The binder covers a largely helical surface of the target, where aromatic and aliphatic side chains lie among a few basic ones. The target is a methyltransferase FkbM domain-containing protein from Cyanophyceae.

Target sequence: MGIRSKIRQFLKKRCPWKFVRSPFLRYFAFQDPIDCIFYALSLTQQPFFIQVGANDGINGDPIYPFILKWNWSGVKVEPVRYIFQELEKNFKDFSNIILENSAIAHTNNSQKFYYLKQDSAAPEWYSQLGSFSLPTILKHAQWIPDLEERLMTSDVPCLTFEELCDKHHIHHIDVIHIDTEGYDFEIIKLIDFEKFRPAIVLYEHKHLNVSDQHLCRQHLESFGYQFISTSRDTLAVLESPQLHKAWNIVIGTR

Starting minibinder, 64 residues: MLTREELKKKIKEYLKKEYGNVTMSDKDMDHALDLAEAYQKEGYDAYDAVEKALDKMAKQFLQS

Modelled complex:
Amino acid sequence: MGIRSKIRQFLKKRCPWKFVRSPFLRYFAFQDPIDCIFYALSLTQQPFFIQVGANDGINGDPIYPFILKWNWSGVKVEPVRYIFQELEKNFKDFSNIILENSAIAHTNNSQKFYYLKQDSAAPEWYSQLGSFSLPTILKHAQWIPDLEERLMTSDVPCLTFEELCDKHHIHHIDVIHIDTEGYDFEIIKLIDFEKFRPAIVLYEHKHLNVSDQHLCRQHLESFGYQFISTSRDTLAVLESPQLHKAWNIVIGTR
Amino acid sequence: MLTREELKKKIKEYLKKEYGNVTMSDKDMDHALDLAEAYQKEGYDAYDAVEKALDKMAKQFLQS
């Protein structure tokens, strides 16, 4: 059994599928709208992604299965040093994945970042809570009784989105994925969608207030994006011949 | 190189593991088997041949 087969066995536990209306779709398209669109994109090209808030790059990462199967190339951005070290370990054998130990922000000045200390005995989701906003991380106090004892702060290096692209010579982007514990809209506002025009923008709307959820959709809609939401995530898709049928299938199952 | 019947079993196992309780019509199964047999002749092992066959069918469907 080769390494690809072992990785596929791991992925099966993460993606239980539901039946869709069309019998043909049950064979080739995932019921998860994110997976379905990512799969359709993969069939026609090798996508290039930028992922902001990569964490360890594996657990709960919607892009990781497509790196393994479809050899997606891209940039994973993670500001917290101990988490970035885990990301480096996990991706040391992937020459097509650039790892960036910084945060994406409005300026390139170093800024305070709040996160929970490394603890291998703690639930894995503790490492996913990093934020520029202290109130944002403190909201978890009711589920983490010792949160204040775990709380760390450090200055992290920052780049603007344009500086990230310049640093790594990025001229074309197919997929932007943002998972930054409520900073997602601030990052989306930094992206020049006239210049880059990614086919897909995936962000976690769950941590945005209702006003920012609306404003974020209006912002992307002004560049031609259409939307599907899950309970936590918004998938914004730019209309194209390549994705047209997959989009219609996904919309038809909602 | 697997026989057509062995490939059919592999396709059913792949669909069950990847997509759960999913069935394929006899016509679609024959198409998948034709593609998987062709990929085996190109030198792919049975697992990769089945995966490439199903991906080809999905591409054909999405582009039709």
């Amino acid at each position: 059994m080769g390494i690809r087969s072992k990785i596929r066995q791991f992925l099966k536990k993460r993606c239980p599928w539901k039946f869709v209306r069309s019998p043909f779709l049950r064979y080739f398209a995932f019921q998860d709208p994110i997976d379905c669109i990512f799969y359709a994109l993969s069939l026609t090209q090798q996508p290039f992604f930028i992922q902001v808030g990569a964490n360890d790059g594996i657990n709960g990462d919607p892009i990781y299965p497509f790196i393994l199967k479809w050899n997606w190339s891209g940039v994973k951005v993670e500001p917290v040093r101990y988490i970035f070290q885990e990301l480096e370990k996990n991706f040391k054998d992937f020459s097509n994945i650039i790892l960036e130990n910084s945060a994406i922000a409005h300026t390139n000045n170093s800024q305070k970042f709040y996160y929970l200390k490394q603890d291998s005995a703690a639930p894995e989701w503790y490492s996913q809570l990093g934020s520029f906003s202290l109130p944002t991380i403190l909201k978890h106090a009711q589920w983490i009784p010792d949160l204040e004892e775990r709380l760390m702060t450090s200055d992290v290096p920052c780049l603007t989105f344009e500086e990230l692209c310049d640093k790594h010579h990025i001229h074309h982007i197919d997929v932007i994925h943002i998972d930054t514990e409520g900073y997602d809209f601030e990052i989306i506002k930094l992206i020049d969608f006239e210049k880059f025009r990614p086919a897909i923008v995936l962000y976690e709307h769950k941590h945005l207030n209702v006003s920012d959820q609306h404003l974020c959709r209006q912002h992307l809609e002004s560049f031609g994006y259409q939307f599907i939401s899950t309970s936590r995530d918004t998938l914004a898709v730019l209309e194209s011949p390549q994705l047209h049928k997959a989009w219609n299938i996904v919309i038809g199952t909602r | 190189m697997l026989t057509r019947e062995e490939l059919k079993k592999k396709i059913k196992e792949y669909l069950k593991k990847e997509y759960g309780n999913v069935t394929m019509s006899d016509k679609d199964m024959d198409h998948a088997l034709d593609l998987a047999e062709a990929y085996q002749k190109e030198g792919y092992d049975a697992y990769d041949a089945v995966e490439k066959a199903l991906d080809k069918m999905a591409k054909q469907f999405l582009q039709s």

All structures and outcomes here are model predictions, and experiments might show something different. Each round makes one or two swaps in the binder and compares the result with the parent, the best design so far. The first parent is the starting design, which has no reliable predicted position on the target.

What happens when Phe61, in the binder's third helix, becomes Ile? The design ranks lower, and the swap is dropped. A flat ring gives way to a smaller, branched side chain, but neither version docks convincingly, so contacts cannot explain the decline.

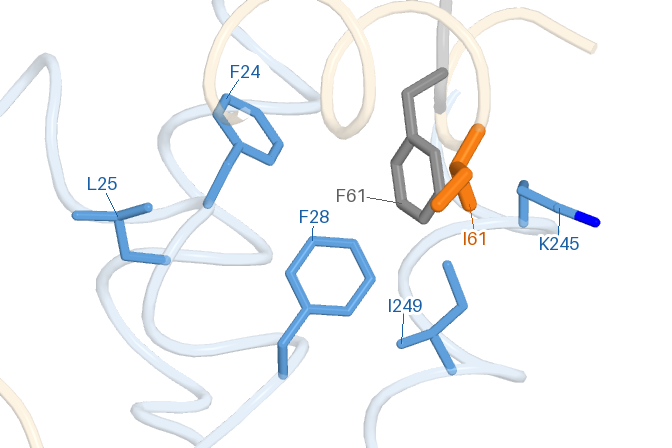
Phe61 to Ile, with the old side chain gray, the new one orange, and target residues including Phe24, Leu25 and Phe28 blue. Each close-up shows one of several predicted models, with close polar atoms joined by dashes; the text follows the consensus of the predictions, so the two can differ.

How does Tyr19 to Ile, in the first helix, fare? It ranks worse than the parent, which stays. Isoleucine lacks both the ring and the hydroxyl of tyrosine, though with the placement still uncertain, neither loss can be blamed.

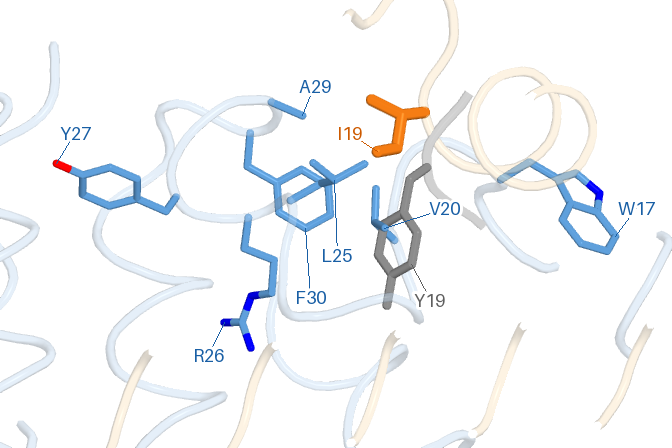
Tyr19 to Ile, with target Leu25, Arg26 and Tyr27.

What comes of pairing Glu51 to Asp with Ser64 to Tyr? This variant is expected to be a weaker binder and is set aside. One swap shortens an acid in the third helix, and the other adds a ring at the chain's end. No dependable interface emerges, and their effects cannot be separated.

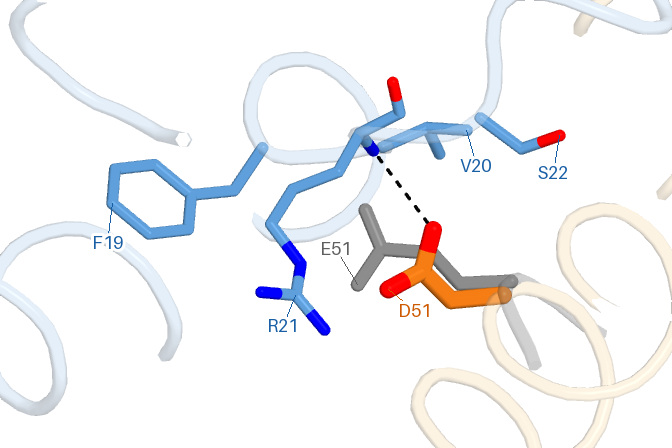
Glu51 to Asp, with the old binder laid onto the new pose near target Val20, Arg21 and Ser22.

And Ser64 to Gln on its own? It also ranks lower, so serine stays. The terminal residue remains polar and gains reach, but there are no trustworthy contacts to compare.

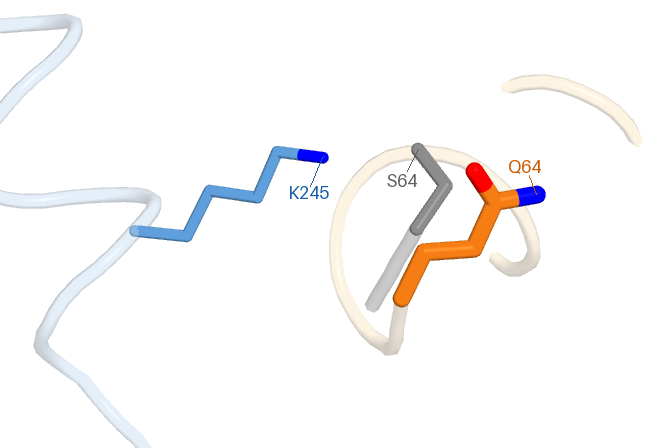
Ser64 to Gln, with target Lys245.

What does Tyr19 to Met do? The design is predicted to bind more weakly and is discarded. Flexible methionine, like isoleucine, does worse than tyrosine here. That may hint at a preference for a ring, although the binder's position remains unresolved.

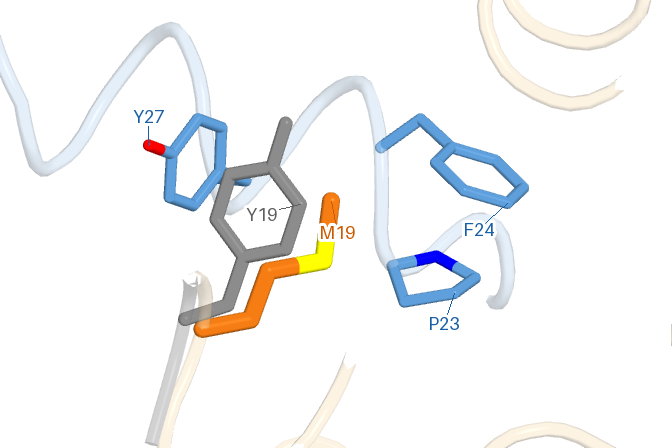
Tyr19 to Met, with the old binder laid onto the new pose near target Pro23, Phe24 and Tyr27.

How do Asp28 to Ile and Leu62 to Ala work together? They rank worse, and neither is kept. The second helix loses a charge and the third loses hydrophobic bulk. Without a settled pose, the cause is unclear.

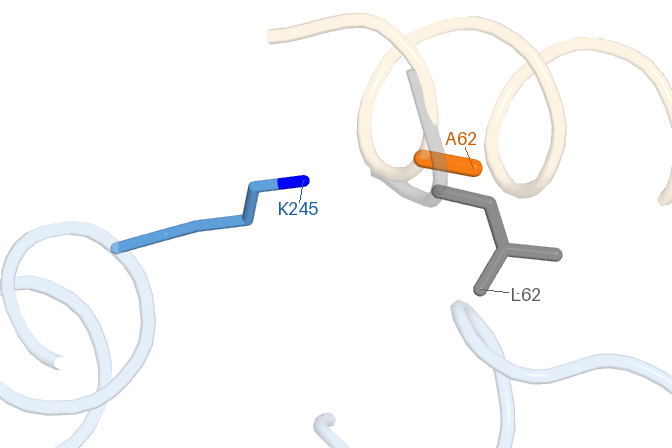
Leu62 to Ala, with the old binder laid onto the new pose near target Lys245.

What is the effect of Ala58 to Phe, in the third helix? The variant ranks below the parent and is dropped. A large ring needs much more room than a methyl group, but the docking is too uncertain to establish a clash.

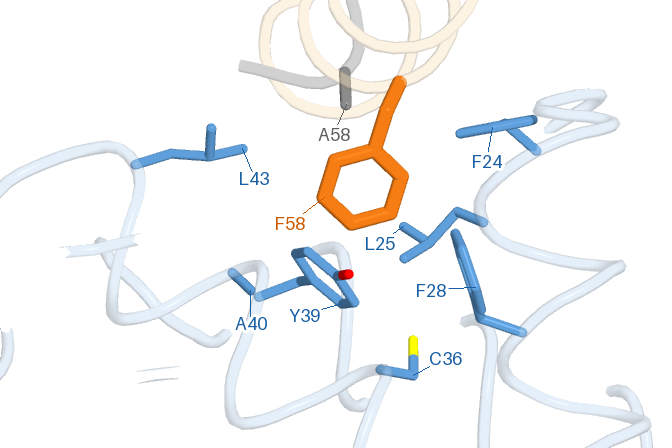
Ala58 to Phe, with target Phe24, Phe28 and Tyr39.

Where does Asp28 to Glu lead? The design ranks far higher and becomes the parent. The binder now has a credible pose, in which Glu28 only grazes the target's Pro23, too little contact to explain the gain. Glutamate generally suits helices better than aspartate, so it may help by steadying the second helix.

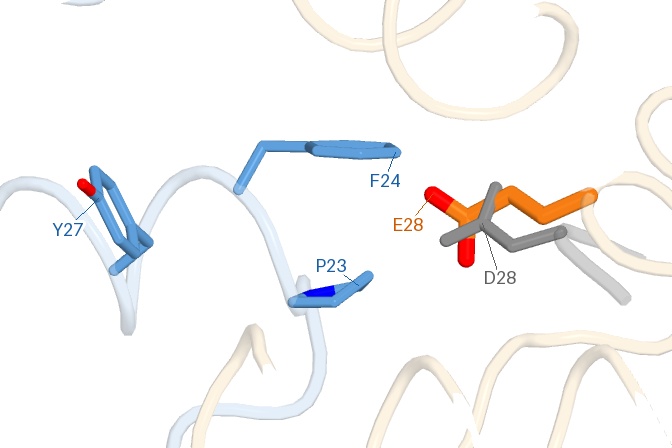
Asp28 to Glu, with target Pro23, Phe24 and Tyr27.

What follows from Tyr19 to Phe together with His31 to Lys? The modelled interface improves, and both swaps are carried forward. Tyr19 rests against the target's Phe24 and Tyr27 and hydrogen-bonds to its Tyr39. Phe19 gives up that bond and packs against all three rings, which suggests the hydroxyl is dispensable. Position 31, in the second helix, makes no lasting target contact before or after, but Lys31 could still contribute indirectly.

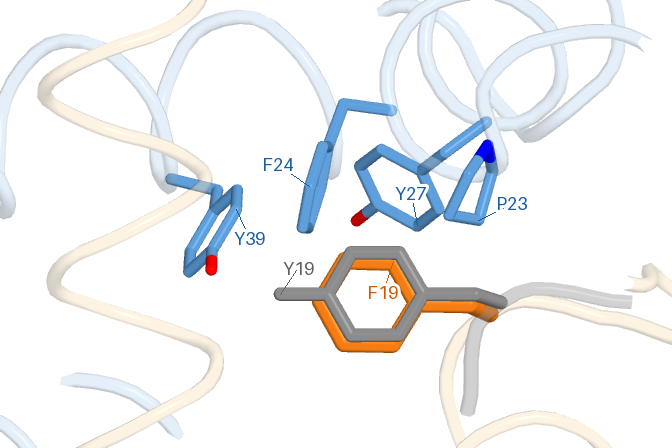
Tyr19 to Phe, with target Pro23, Phe24, Tyr27 and Tyr39.

How about Thr23 to Met with Met57 to Val? The result ranks far worse, has no reliable pose and is dropped. In the parent, Thr23 brushes the target's Arg21 and Pro23 from a loop, while Met57 in the third helix lies against target Phe24. Valine is shorter and less suited to a helix, so it may lose that packing, though the loop swap could also matter.

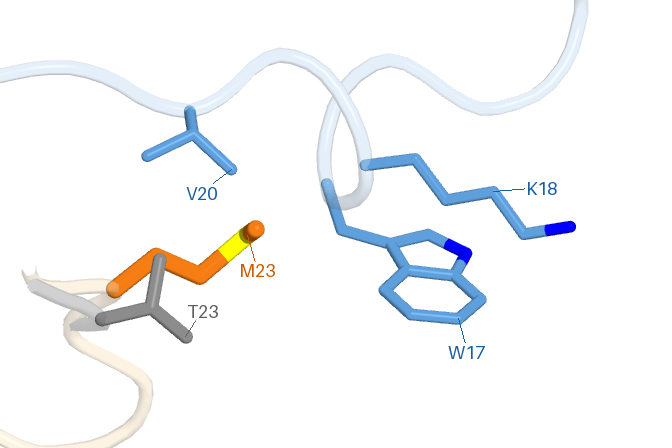
Thr23 to Met, with the variant laid onto the earlier pose near target Trp17, Lys18 and Val20.

What if Phe19 to Asn is combined with Glu28 to Asp? Predicted binding is much weaker, so the parent stands. Small, polar Asn19 merely skims target Arg26 in place of the three aromatic partners, and Asp28 loses the light touch on target Ser22 and Pro23. The binder shifts, taking its Leu15 and Val22 off target Pro23 and its Asp55 off target Leu43. Losing the ring and undoing the earlier gain at position 28 are both plausible causes.

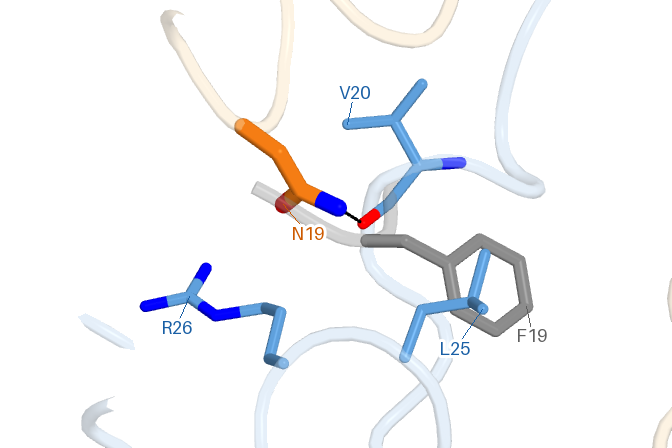
Phe19 to Asn, with the old binder laid onto the new pose near target Val20, Leu25 and Arg26.

How does the design respond to Phe61 to Lys? It ranks far lower, and phenylalanine stays. Phe61 nestles among the target's Phe24, Leu25, Phe28, Lys245 and Ile249, and its backbone hydrogen-bonds to Lys245. With lysine, no convincing pose remains, probably because a positive charge fits poorly in a greasy pocket beside another lysine.

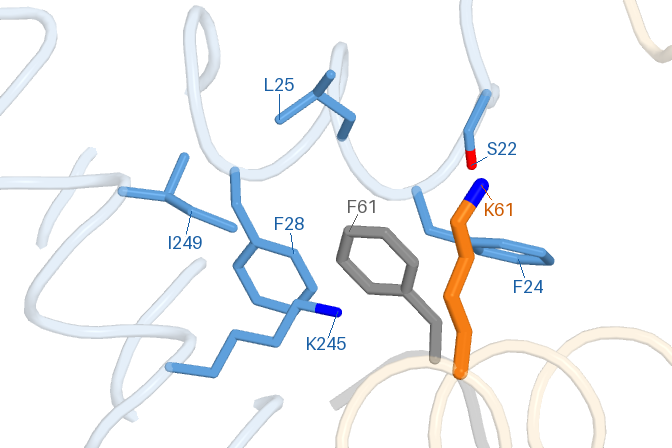
Phe61 to Lys, with the variant laid onto the earlier pose near target Phe24, Phe28 and Lys245.

What about Leu54 to Ala plus Phe61 to Pro? This pair is expected to make a much weaker binder and is discarded. Its docking is unreliable. Leu54 only lightly meets target Phe24 and Tyr39 in the parent, so suspicion falls more on proline, which removes the pocket-filling ring and may disrupt the third helix. The round does not isolate either swap.

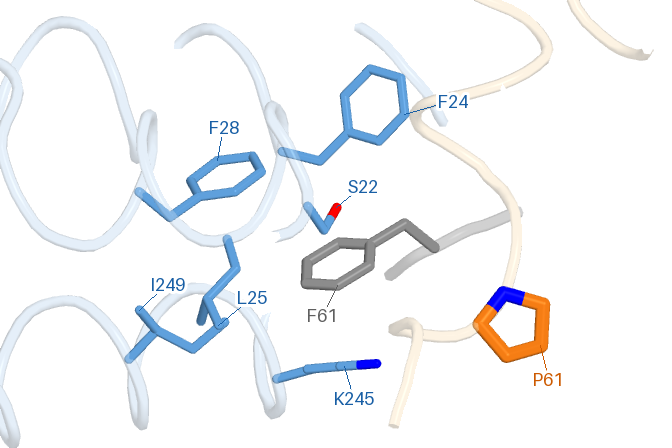
Phe61 to Pro, with the variant laid onto the earlier pose near target Phe24, Leu25 and Phe28.

What does Gly20 to Ser change? The modelled interface deteriorates, and glycine is retained. This loop position trades a faint contact with target Gln31 for a faint one with target Arg26, which explains little. The turn after the first helix may need glycine's backbone freedom.

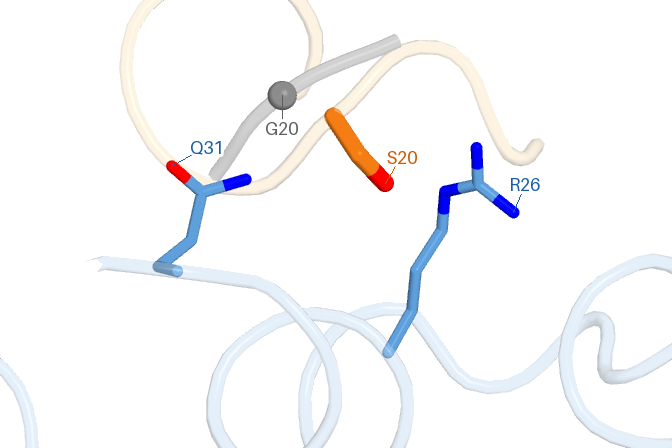
Gly20 to Ser, with target Arg26 and Gln31.

How do Asp55 to Leu and Leu62 to Arg turn out? They rank far worse, leave no dependable pose and are both dropped. In the parent's third helix, Asp55 forms a salt bridge with target Lys69, hydrogen-bonds to Tyr39 and packs against Tyr39, Leu43 and Trp70. Leu62 sits against the target's Phe28, Ala40, Lys245 and Ala246. Leucine cannot make the acid's polar bonds, and arginine brings charge to a mostly nonpolar spot, so either could be responsible.

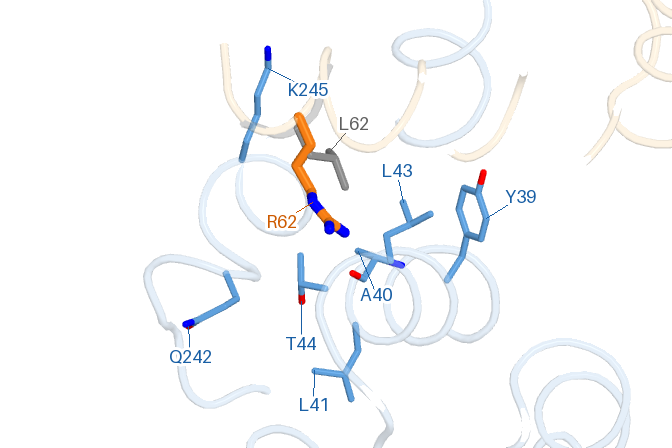
Leu62 to Arg, with the variant laid onto the earlier pose near target Ala40, Leu43 and Lys245.

And Ala58 to Asp alongside Leu62 to Ala? The variant is predicted to bind far more weakly, and the parent is kept. Again the placement becomes uncertain. Ala58 tucks against target Phe24 and Tyr39, where aspartate would probably bury a charge, while alanine at 62 would give up much of leucine's packing. Their shares of the loss are unknown.

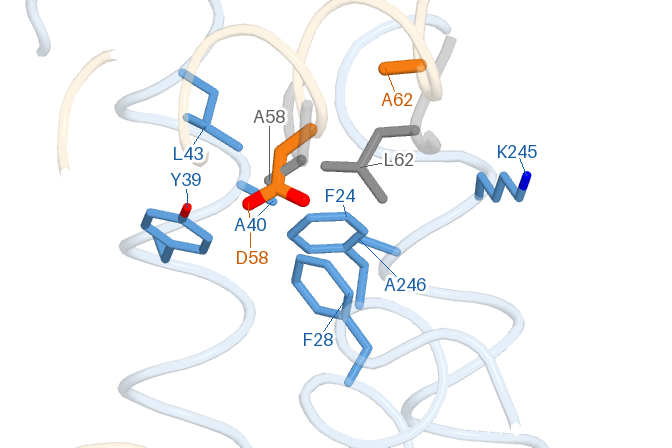
Ala58 to Asp and Leu62 to Ala, with the variant laid onto the earlier pose near target Phe24, Phe28 and Tyr39.

What does Glu51 to Ala bring? It ranks about level with the parent and is not adopted. Glu51 leans on target Lys69 and forms a salt bridge with it, whereas Ala51 has no steady partner on the target. The bridge seems to add little, perhaps because the binder's Asp55 also pairs with that lysine.

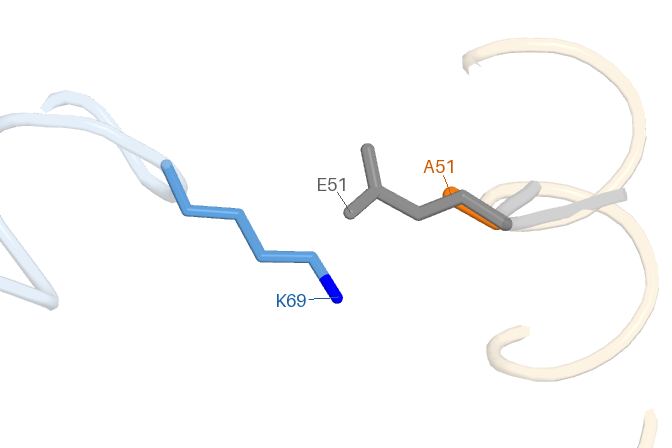
Glu51 to Ala, with target Lys69.

The best design overall carries Asp28 to Glu, Tyr19 to Phe and His31 to Lys. It ranks far above the start and has a confidently predicted interface.

Final sequence: MLTREELKKKIKEYLKKEFGNVTMSDKEMDKALDLAEAYQKEGYDAYDAVEKALDKMAKQFLQS

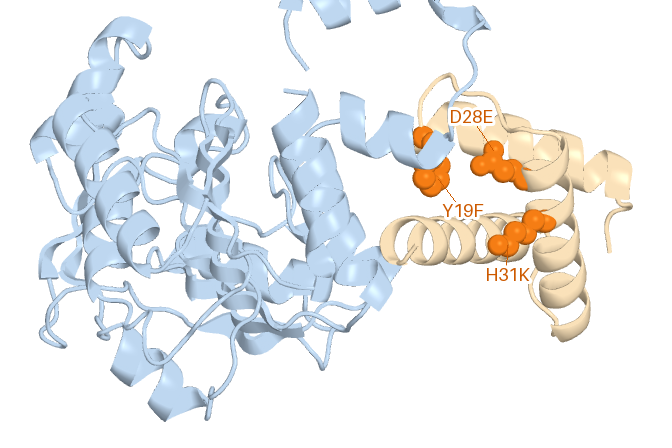
The final complex, with the target pale blue, the binder pale orange and side chains that differ from the start as orange spheres.

The predictions favor a binder that covers the target's aromatic patch with nonpolar side chains. The binder's Phe61 fills the pocket lined by Phe24, Leu25, Phe28 and Ile249, while its Phe19 meets the target's Phe24, Tyr27 and Tyr39. Met57, small Ala58 and Leu62 extend that packing, and Leu15, Val22 and Met24 gather around target Pro23. At the edges, the binder's Asp55 and Tyr14 make polar bonds to target Lys69, and its Ser64 to target Lys245, while the acid at 51 appears optional.

Away from the main contacts, the predictions favor glutamate over aspartate at binder position 28 and glycine over serine at 20. They disfavor replacing the ring at 61, especially with lysine, and nonaromatic residues at 19. Charges at 58 or 62 and loss of the acid at 55 also look best avoided, though that evidence comes only from paired swaps.